# Refining a minibinder against a DUF86 domain-containing protein

The target is a DUF86 domain-containing protein from an Actinomycetota bacterium, and the sequence shown may be a single domain of it. The site is a mostly helical surface that mixes hydrophobic and charged side chains.

Target sequence: MSWTISELRAELAQGDELMTTAISGGVEAFIANQADQDVVAWRLYRIAEGTCQLASEARGQYPTVAWPELRKLRNRLAHHFRTINPVFIFVYSAMDVPKMRHALRETTAP

Starting binder, 64 residues in three helices: KKYYNIFRKFLFKFFFFLEDIGEKLSNKTIIKLLKVFFKSFDKVLSKYFGKGGTEDVKEVLKLL

In silico complex, binder last:
């Protein structure tokens, strides 16, 4: 199933809001809160899956997005969920989601 | 700006490395390593791109 850029942008916008709330108390609060960890892990997975389902032509329009790293993230979330470290998903959420949302908006739509 | 985004891809590779060895390290140690990395990264980027170019790094440091 192929995703459009619009579908990925919608996923990023919704996920960014939820994840920002979940991590807002800092890393120590996050690792103590299983509910916040579940929200972040699920939303990161949805976003990473969307980047993997995006057509290669569309990915080429956004060369600053770290597509290979996002595939590795998707694979780790899909296959290693029992051993994933919450500090790891915390940092991915804090750093990469807002930057990816911004990068996808910077491509000129003319 | 393009130069900054290439550096961000390098940052992702660093995270995958930390995640690969994270099972051998305590969360305290991982957080300390991440703080050192982001502080060093902020210093280097601020020197070459100005303080305004590193707001995203500073946001992460606030949460660590």
């Amino acid at each position: 199933m192929s995703w459009t850029i619009s579908e990925l942008r919608a996923e990023l916008a919704q996920g960014d809001e939820l994840m920002t709330t979940a991590i807002s108390g800092g890393v120590e609060a996050f690792i103590a809160n299983q509910a916040d960890q579940d929200v972040v892990a699920w939303r990161l997975y949805r976003i990473a899956e969307g980047t993997c389902q995006l057509a290669s032509e569309a990915r080429g329009q956004y060369p600053t997005v770290a597509w290979p790293e996002l595939r590795k993230l998707r694979n780790r979330l899909a296959h290693h969920f029992r051993t994933i470290n919450p500090v790891f998903i915390f940092v991915y959420s804090a750093m990469d989601v807002p930057k990816m949302r911004h990068a996808l908006r910077e491509t000129t739509a003319p | 700006k393009k130069y900054y985004n290439i550096f961000r891809k390098f940052l992702f590779k660093f995270f995958f490395f930390l995640e690969d060895i994270g099972e051998k390290l305590s969360n305290k140690t991982i957080i300390k390593l991440l703080k050192v990395f982001f502080k060093s990264f902020d210093k280097v980027l601020s020197k070459y791109f100005g303080k305004g170019g590193t707001e995203d790094v500073k946001e992460v440091l606030k949460l660590l």

Nothing here has been tested in the laboratory: all structures and effects on binding are a model's predictions. Each candidate is compared with the parent sequence, the best design so far, and its changes are carried forward only if it is superior. Changes always refer to the binder.

## Helix 1 and the contacts around it

The first candidate is K9A+I31L+D56L. Binder Lys9 grazes target Glu69, binder Ile31 rests on target Val27 and Val87, and binder Asp56 forms a salt bridge with target Lys99. The combination is computed to be unfavorable. No reliable pose emerges, but leucine cannot keep the salt bridge, which may contribute.

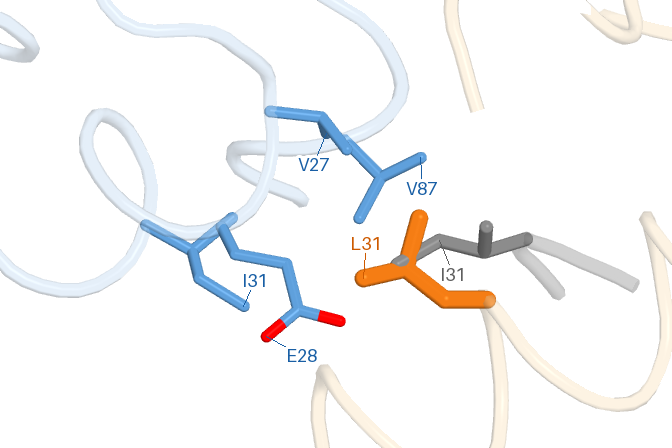
I31L near target Val27, Ile31 and Val87, with the old side chain gray, the new one orange and target residues blue. In every panel, a dashed line is a polar contact in that particular model; only those that persist from model to model count as bonds in the text.

In F12W+E19N, the outgoing Phe12 lies against target Glu69, Tyr92 and Asp96, while binder Glu19 pairs with target Arg76 and touches Phe88. The score is essentially level, so the parent sequence stays. The new Trp12 adds target Leu73, Phe88 and a hydrogen bond to Asp96, whereas binder Asn19 only brushes the target. A gain at one position may offset the lost salt bridge at the other.

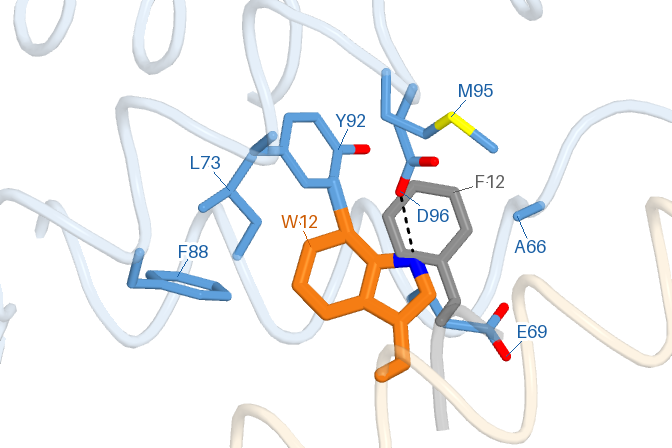
F12W among target Glu69, Leu73, Phe88, Tyr92 and Asp96.

K1H+F12W replaces the same phenylalanine along with binder Lys1, which has no lasting target contact. The result is computed to be neutral, and neither change is kept. Binder His1 stays free, and Trp12 touches only target Glu69 and Tyr92, suggesting that tryptophan's extra contacts depend on context.

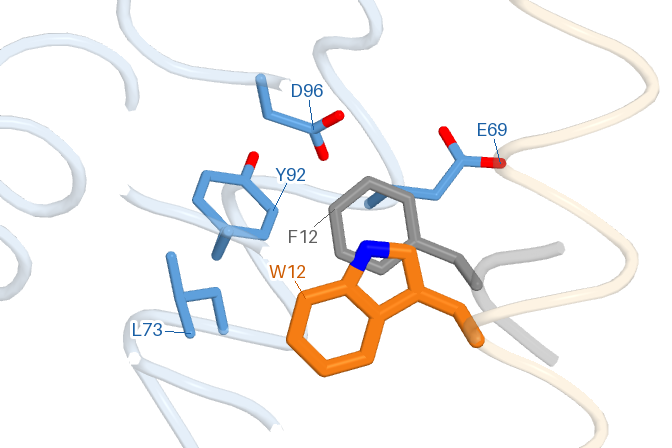
F12W near target Glu69, Leu73, Tyr92 and Asp96, with the old binder laid onto the new pose.

F12H+E23Q+I31N alters binder Phe12, beside target Tyr92, and binder Ile31, on the target valines, plus Glu23, which lies outside the interface. The modelled interface deteriorates sharply, leaving no dependable pose. Making two hydrophobic contact residues polar is a plausible cause.

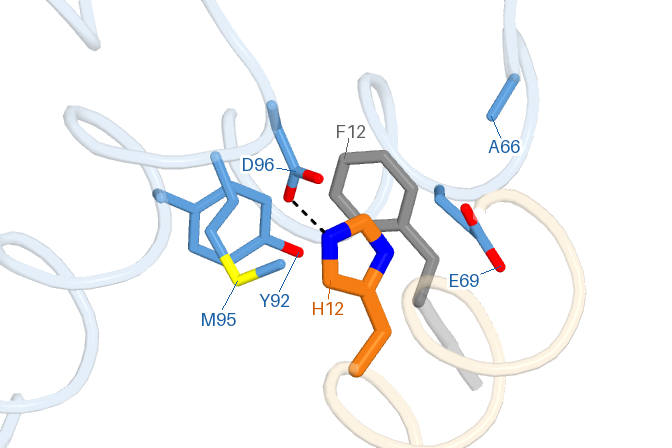
F12H with target Glu69, Tyr92 and Asp96.

## The binder's C-terminus and the contacts near target Asn85

Next comes N27Q+V60A+L63K. Binder Asn27 hydrogen-bonds to target Asn85 and touches Val87, and binder Val60 meets target Ala94 and Met95. Binder Leu63 covers target Ile23, Ser24, Gly26 and Phe90. This candidate is inferior by the score. The new Lys63 keeps a backbone hydrogen bond to target Val27 but of that patch retains only Phe90. Binder Gln27 loses the bond to target Asn85, and Ala60 touches only target Met95. Lysine probably suits the largely nonpolar patch poorly, though its effect is not isolated.

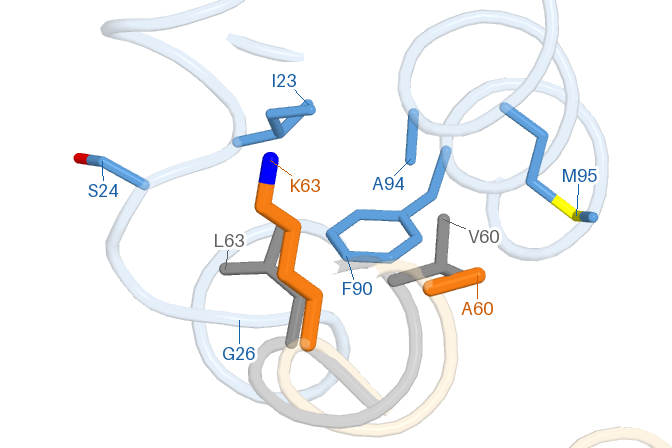
L63K and V60A near target Ile23, Phe90, Ala94 and Met95.

N5T+E19Y+L63M changes the binder residues lying on target Thr64, Arg76 and Phe90, respectively. It is computed to be strongly unfavorable, and the binder's placement becomes uncertain. Tyrosine cannot supply the negative charge that complements target Arg76, one possible reason.

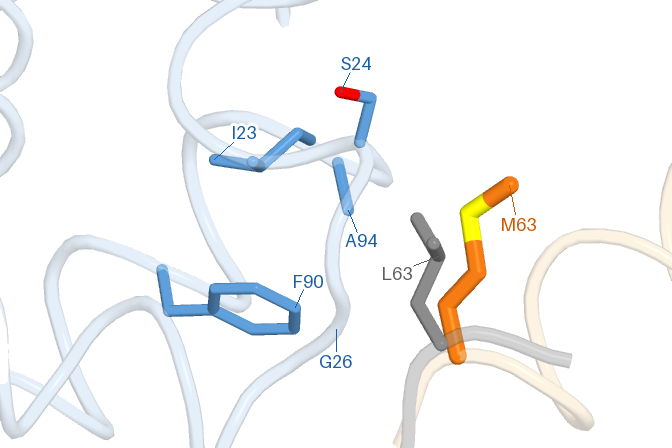
L63M near target Ile23, Ser24 and Phe90, with the variant laid onto the earlier pose.

L11V+N27S+L64P involves binder Leu11, on target Met95; Asn27, bonded to target Asn85; and Leu64, on target Val27 and Phe90. By the score it is far inferior. With no trustworthy pose, we can only suspect that the more compact side chains fall short of their partners.

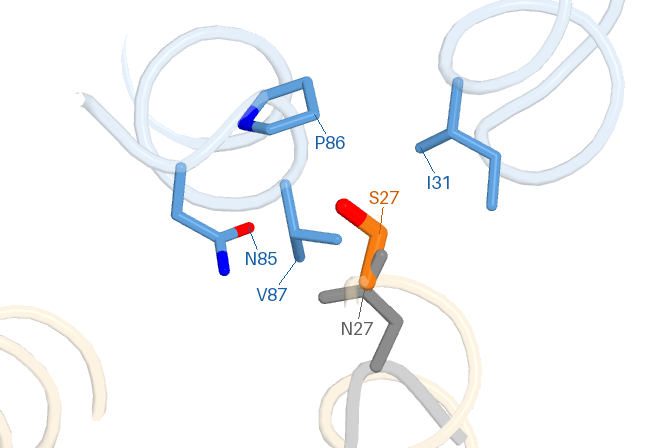
N27S beside target Asn85, Pro86 and Val87.

N27S+I31T+L63F revisits the binder's contacts with target Asn85, Val87 and Phe90. The modelled interface deteriorates, and no clear pose is found. Threonine may be too polar for the target valines, or phenylalanine the wrong shape for its patch.

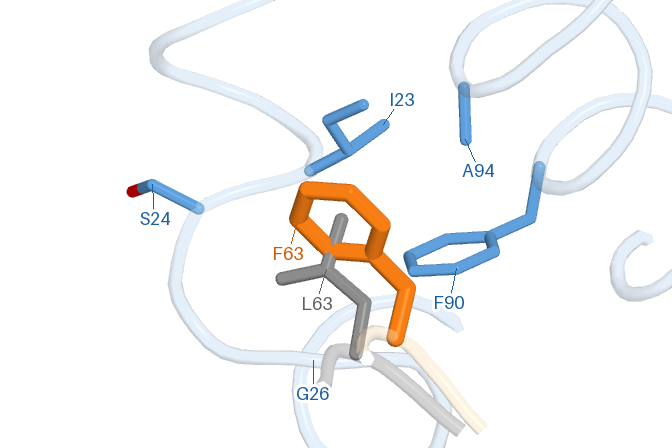
L63F with target Ile23, Ser24, Gly26 and Phe90.

## Helix 1 across target Arg76 and Tyr92

K1Y+E19Y puts tyrosine in place of the binder's free Lys1 and of Glu19, the partner of target Arg76. The pair is computed to be very unfavorable, without a reliable pose. Since position 1 makes no steady contact, suspicion falls on E19Y, which removes a charge and adds bulk.

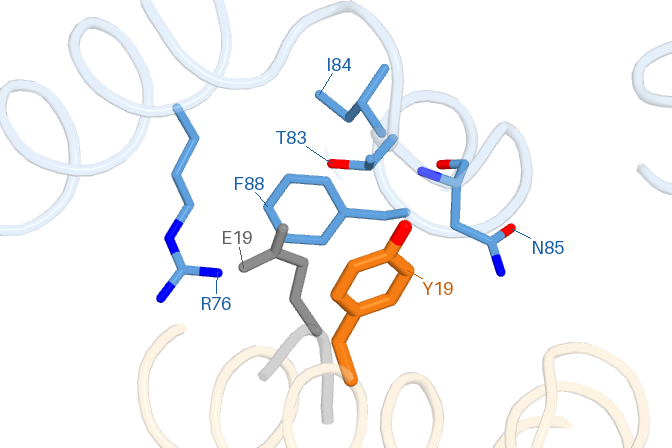
E19Y near target Arg76, Ile84 and Phe88, with the variant laid onto the earlier pose.

F12W+G22S+L63M changes binder Phe12, on target Tyr92; Gly22, which has no regular partner; and Leu63, on target Ile23 and Phe90. The modelled interface improves, and this becomes the parent sequence. Binder Trp12 adds target Leu70 and Leu73 and hydrogen-bonds to Asp96. Binder Ser22 reaches target Phe88, Met63 retains target Ile23 and Phe90, and Glu19 gains a hydrogen bond to target Tyr92. Fuller packing along helix 1 probably helps, although earlier tryptophan candidates were neutral, so credit belongs to the combination.

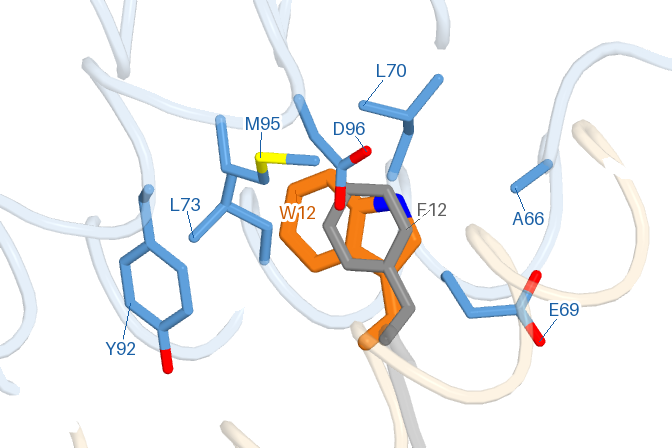
F12W among target Glu69, Leu70, Leu73, Tyr92 and Asp96.

W12Q+F16Y+L64V replaces that tryptophan, along with binder Phe16, whose neighbors include target Lys72, Leu73 and Arg76, and binder Leu64, on target Val27 and Phe90. The candidate is markedly inferior by the score. Its Gln12 keeps only target Glu69, Tyr16 loses target Lys72 and Leu73, and Val64 loses target Phe90. Reduced hydrophobic burial is the likely cost.

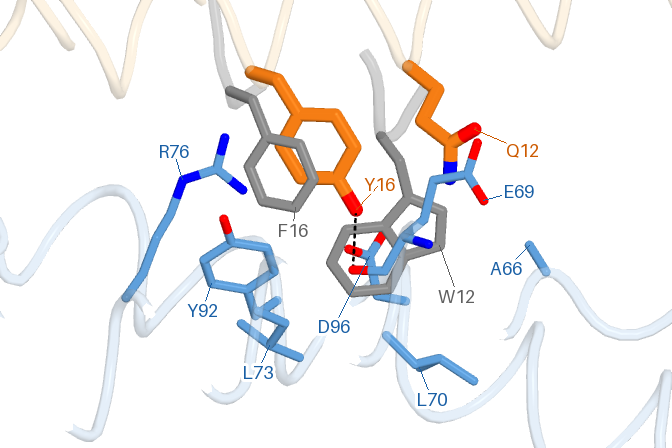
F16Y and W12Q near target Glu69, Leu73, Arg76 and Tyr92.

L11M+E19I+N27K alters the contact with target Met95, the links to target Arg76 and Tyr92, and the bond to target Asn85. This set is computed to be unfavorable. Binder Met11 still meets target Met95, but Ile19 offers only packing and Lys27 shifts to target Ile31 and Pro86. The missing polar interactions may explain the decline.

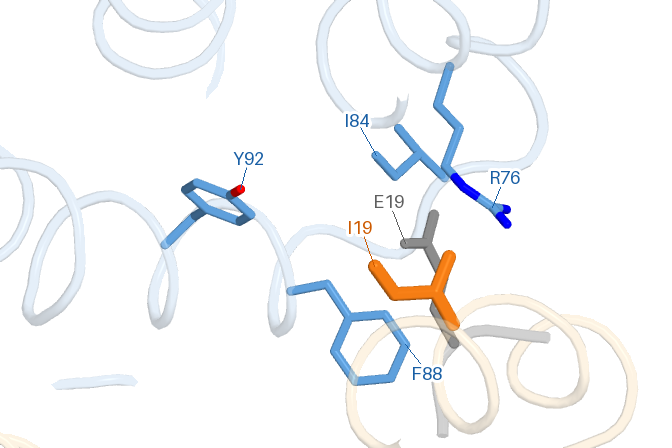
E19I with target Arg76, Ile84, Phe88 and Tyr92.

In E19N+F41E, the same glutamate goes, together with binder Phe41, which makes no steady target contact. The modelled interface deteriorates greatly. Binder Asn19 bonds to the backbone of target Asn85, but the salt bridge is gone. Because E19N was tolerated alongside F12W earlier, the charge at position 41 may be disturbing the binder's own fold.

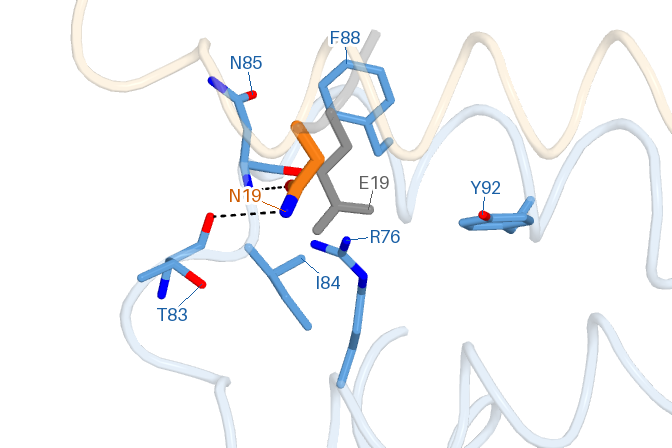
E19N near target Arg76, Asn85, Phe88 and Tyr92.

## Helices 2 and 3

N27Q+G52E lengthens the binder's partner for target Asn85 and gives a side chain to Gly52, which has no stable contact. It is computed to be favorable and becomes the parent sequence. Binder Gln27 keeps the hydrogen bond, Glu52 reaches target His102, and Tyr4 bonds to the backbone of target Thr64. A wider interface may be responsible, though the two changes cannot be separated.

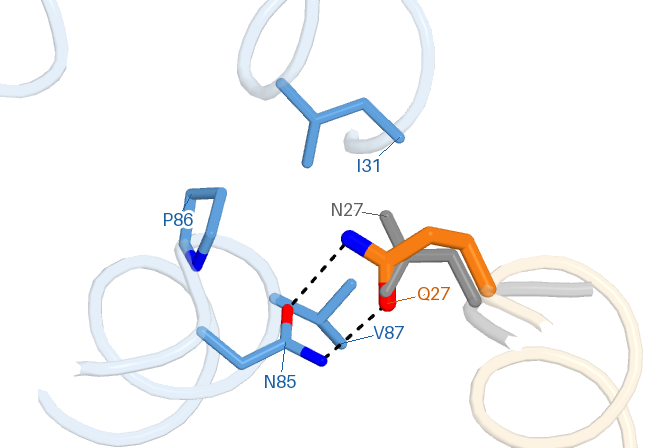
N27Q beside target Ile31, Asn85 and Val87.

In I6K+E55A+V60A, only the outgoing Val60 steadily touches the target, at Ala94. This candidate is superior by the score, and all three changes are carried forward. Binder Ala60 and Phe38 now meet target Met95, and binder Leu34 meets target Phe88, while Lys6 and Ala55 stay outside the interface. Alanine may let the helices settle closer, but V60A also appeared in an inferior candidate, so its own contribution is uncertain.

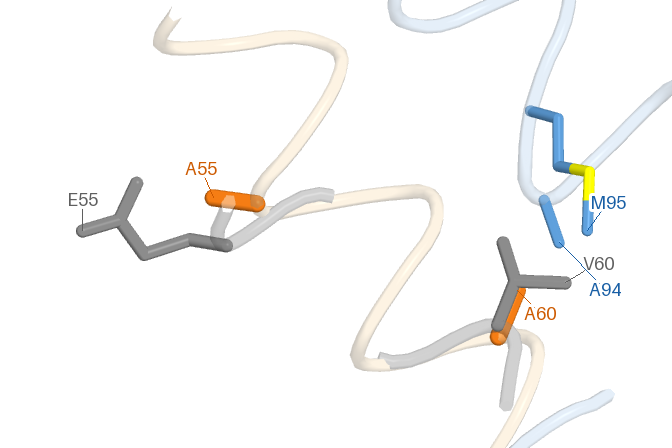
V60A and E55A, with target Ala94 and Met95.

## The target surface from Val91 to His102

F15L+D56P replaces binder Phe15, on target Val91 and Tyr92, and binder Asp56, which touches target Pro98 and hydrogen-bonds to His102. The modelled interface deteriorates severely. Binder Leu15 keeps the old neighbors and adds target Met95, while Pro56 moves to target Met95 and Lys99. Proline loses the hydrogen bond and may distort helix 3.

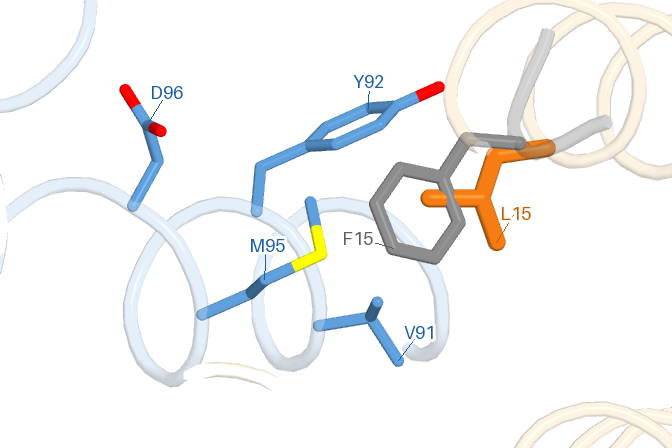
F15L among target Val91, Tyr92 and Met95.

F15L+I30T+L61I replaces that ring again, with binder Ile30, on target Val87 and Phe88, and Leu61, on target Met95. The result is computed to be highly unfavorable. Binder Leu15 packs as in the previous candidate, Thr30 loses target Val87, and Ile61 disengages. Both F15L candidates fare badly, hinting that the ring matters, though neither isolates it.

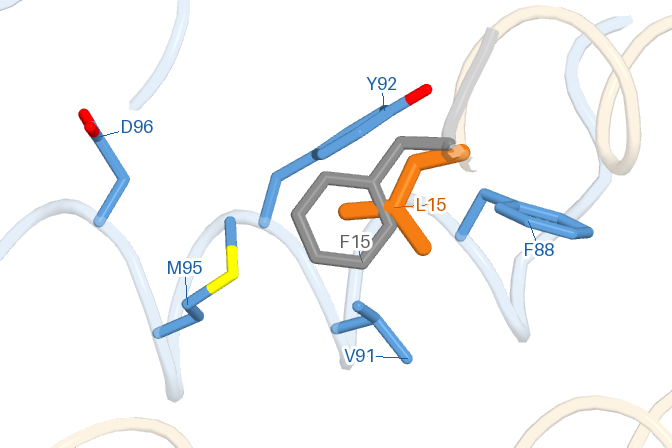
F15L near target Phe88, Val91, Tyr92 and Met95.

F49Y+E52Y changes binder Phe49, against target Met95 and Lys99, and Glu52, against target His102. By the score this is far inferior. Neither tyrosine holds a target contact, and binder Tyr4 loses its hydrogen bonds to the target. The added hydroxyl at 49 or the bulk at 52 may shift the binder.

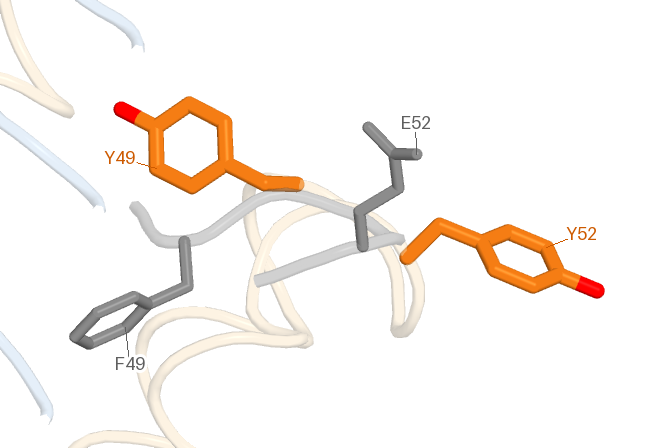
F49Y and E52Y, with the old binder laid onto the new pose and no target residue close enough to draw.

## The whole interface

The best design carries I6K+F12W+G22S+N27Q+G52E+E55A+V60A+L63M. It is far superior to the start by the score, and its interface is predicted with confidence.

Final sequence: KKYYNKFRKFLWKFFFFLEDISEKLSQKTIIKLLKVFFKSFDKVLSKYFGKEGTADVKEALKML

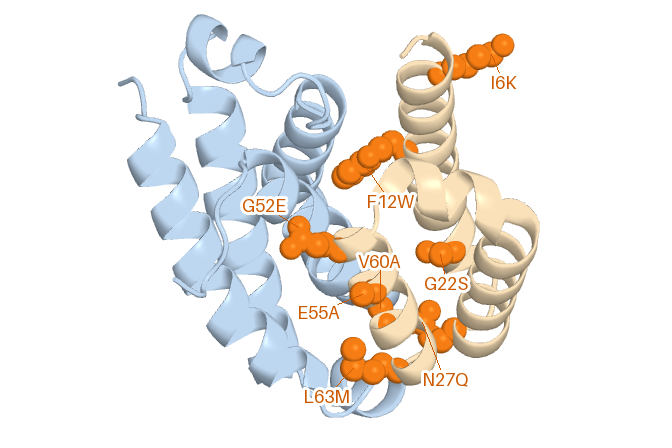
The final complex, with the target pale blue, the binder pale orange and side chains that differ from the start as orange spheres.

The predictions favor an aromatic face on binder helix 1: Trp12 against target Leu70, Leu73 and Tyr92, supported by binder Phe15 and Phe16. They also favor glutamate at binder position 19, linking target Arg76 and Tyr92, and an amide at 27 that hydrogen-bonds to target Asn85.

Elsewhere they favor hydrophobic binder side chains: isoleucines at 30 and 31 over target Val87, Phe49 and a small Ala60 around target Met95, and Met63 and Leu64 on target Phe90. Acidic residues at binder positions 52 and 56 suit the edge at target His102.

Since the changes come in groups, the warnings are inferences too. The predictions argue against removing the charge at binder position 19, making hydrophobic contact residues polar, charging position 41, and placing proline in or just after helix 3.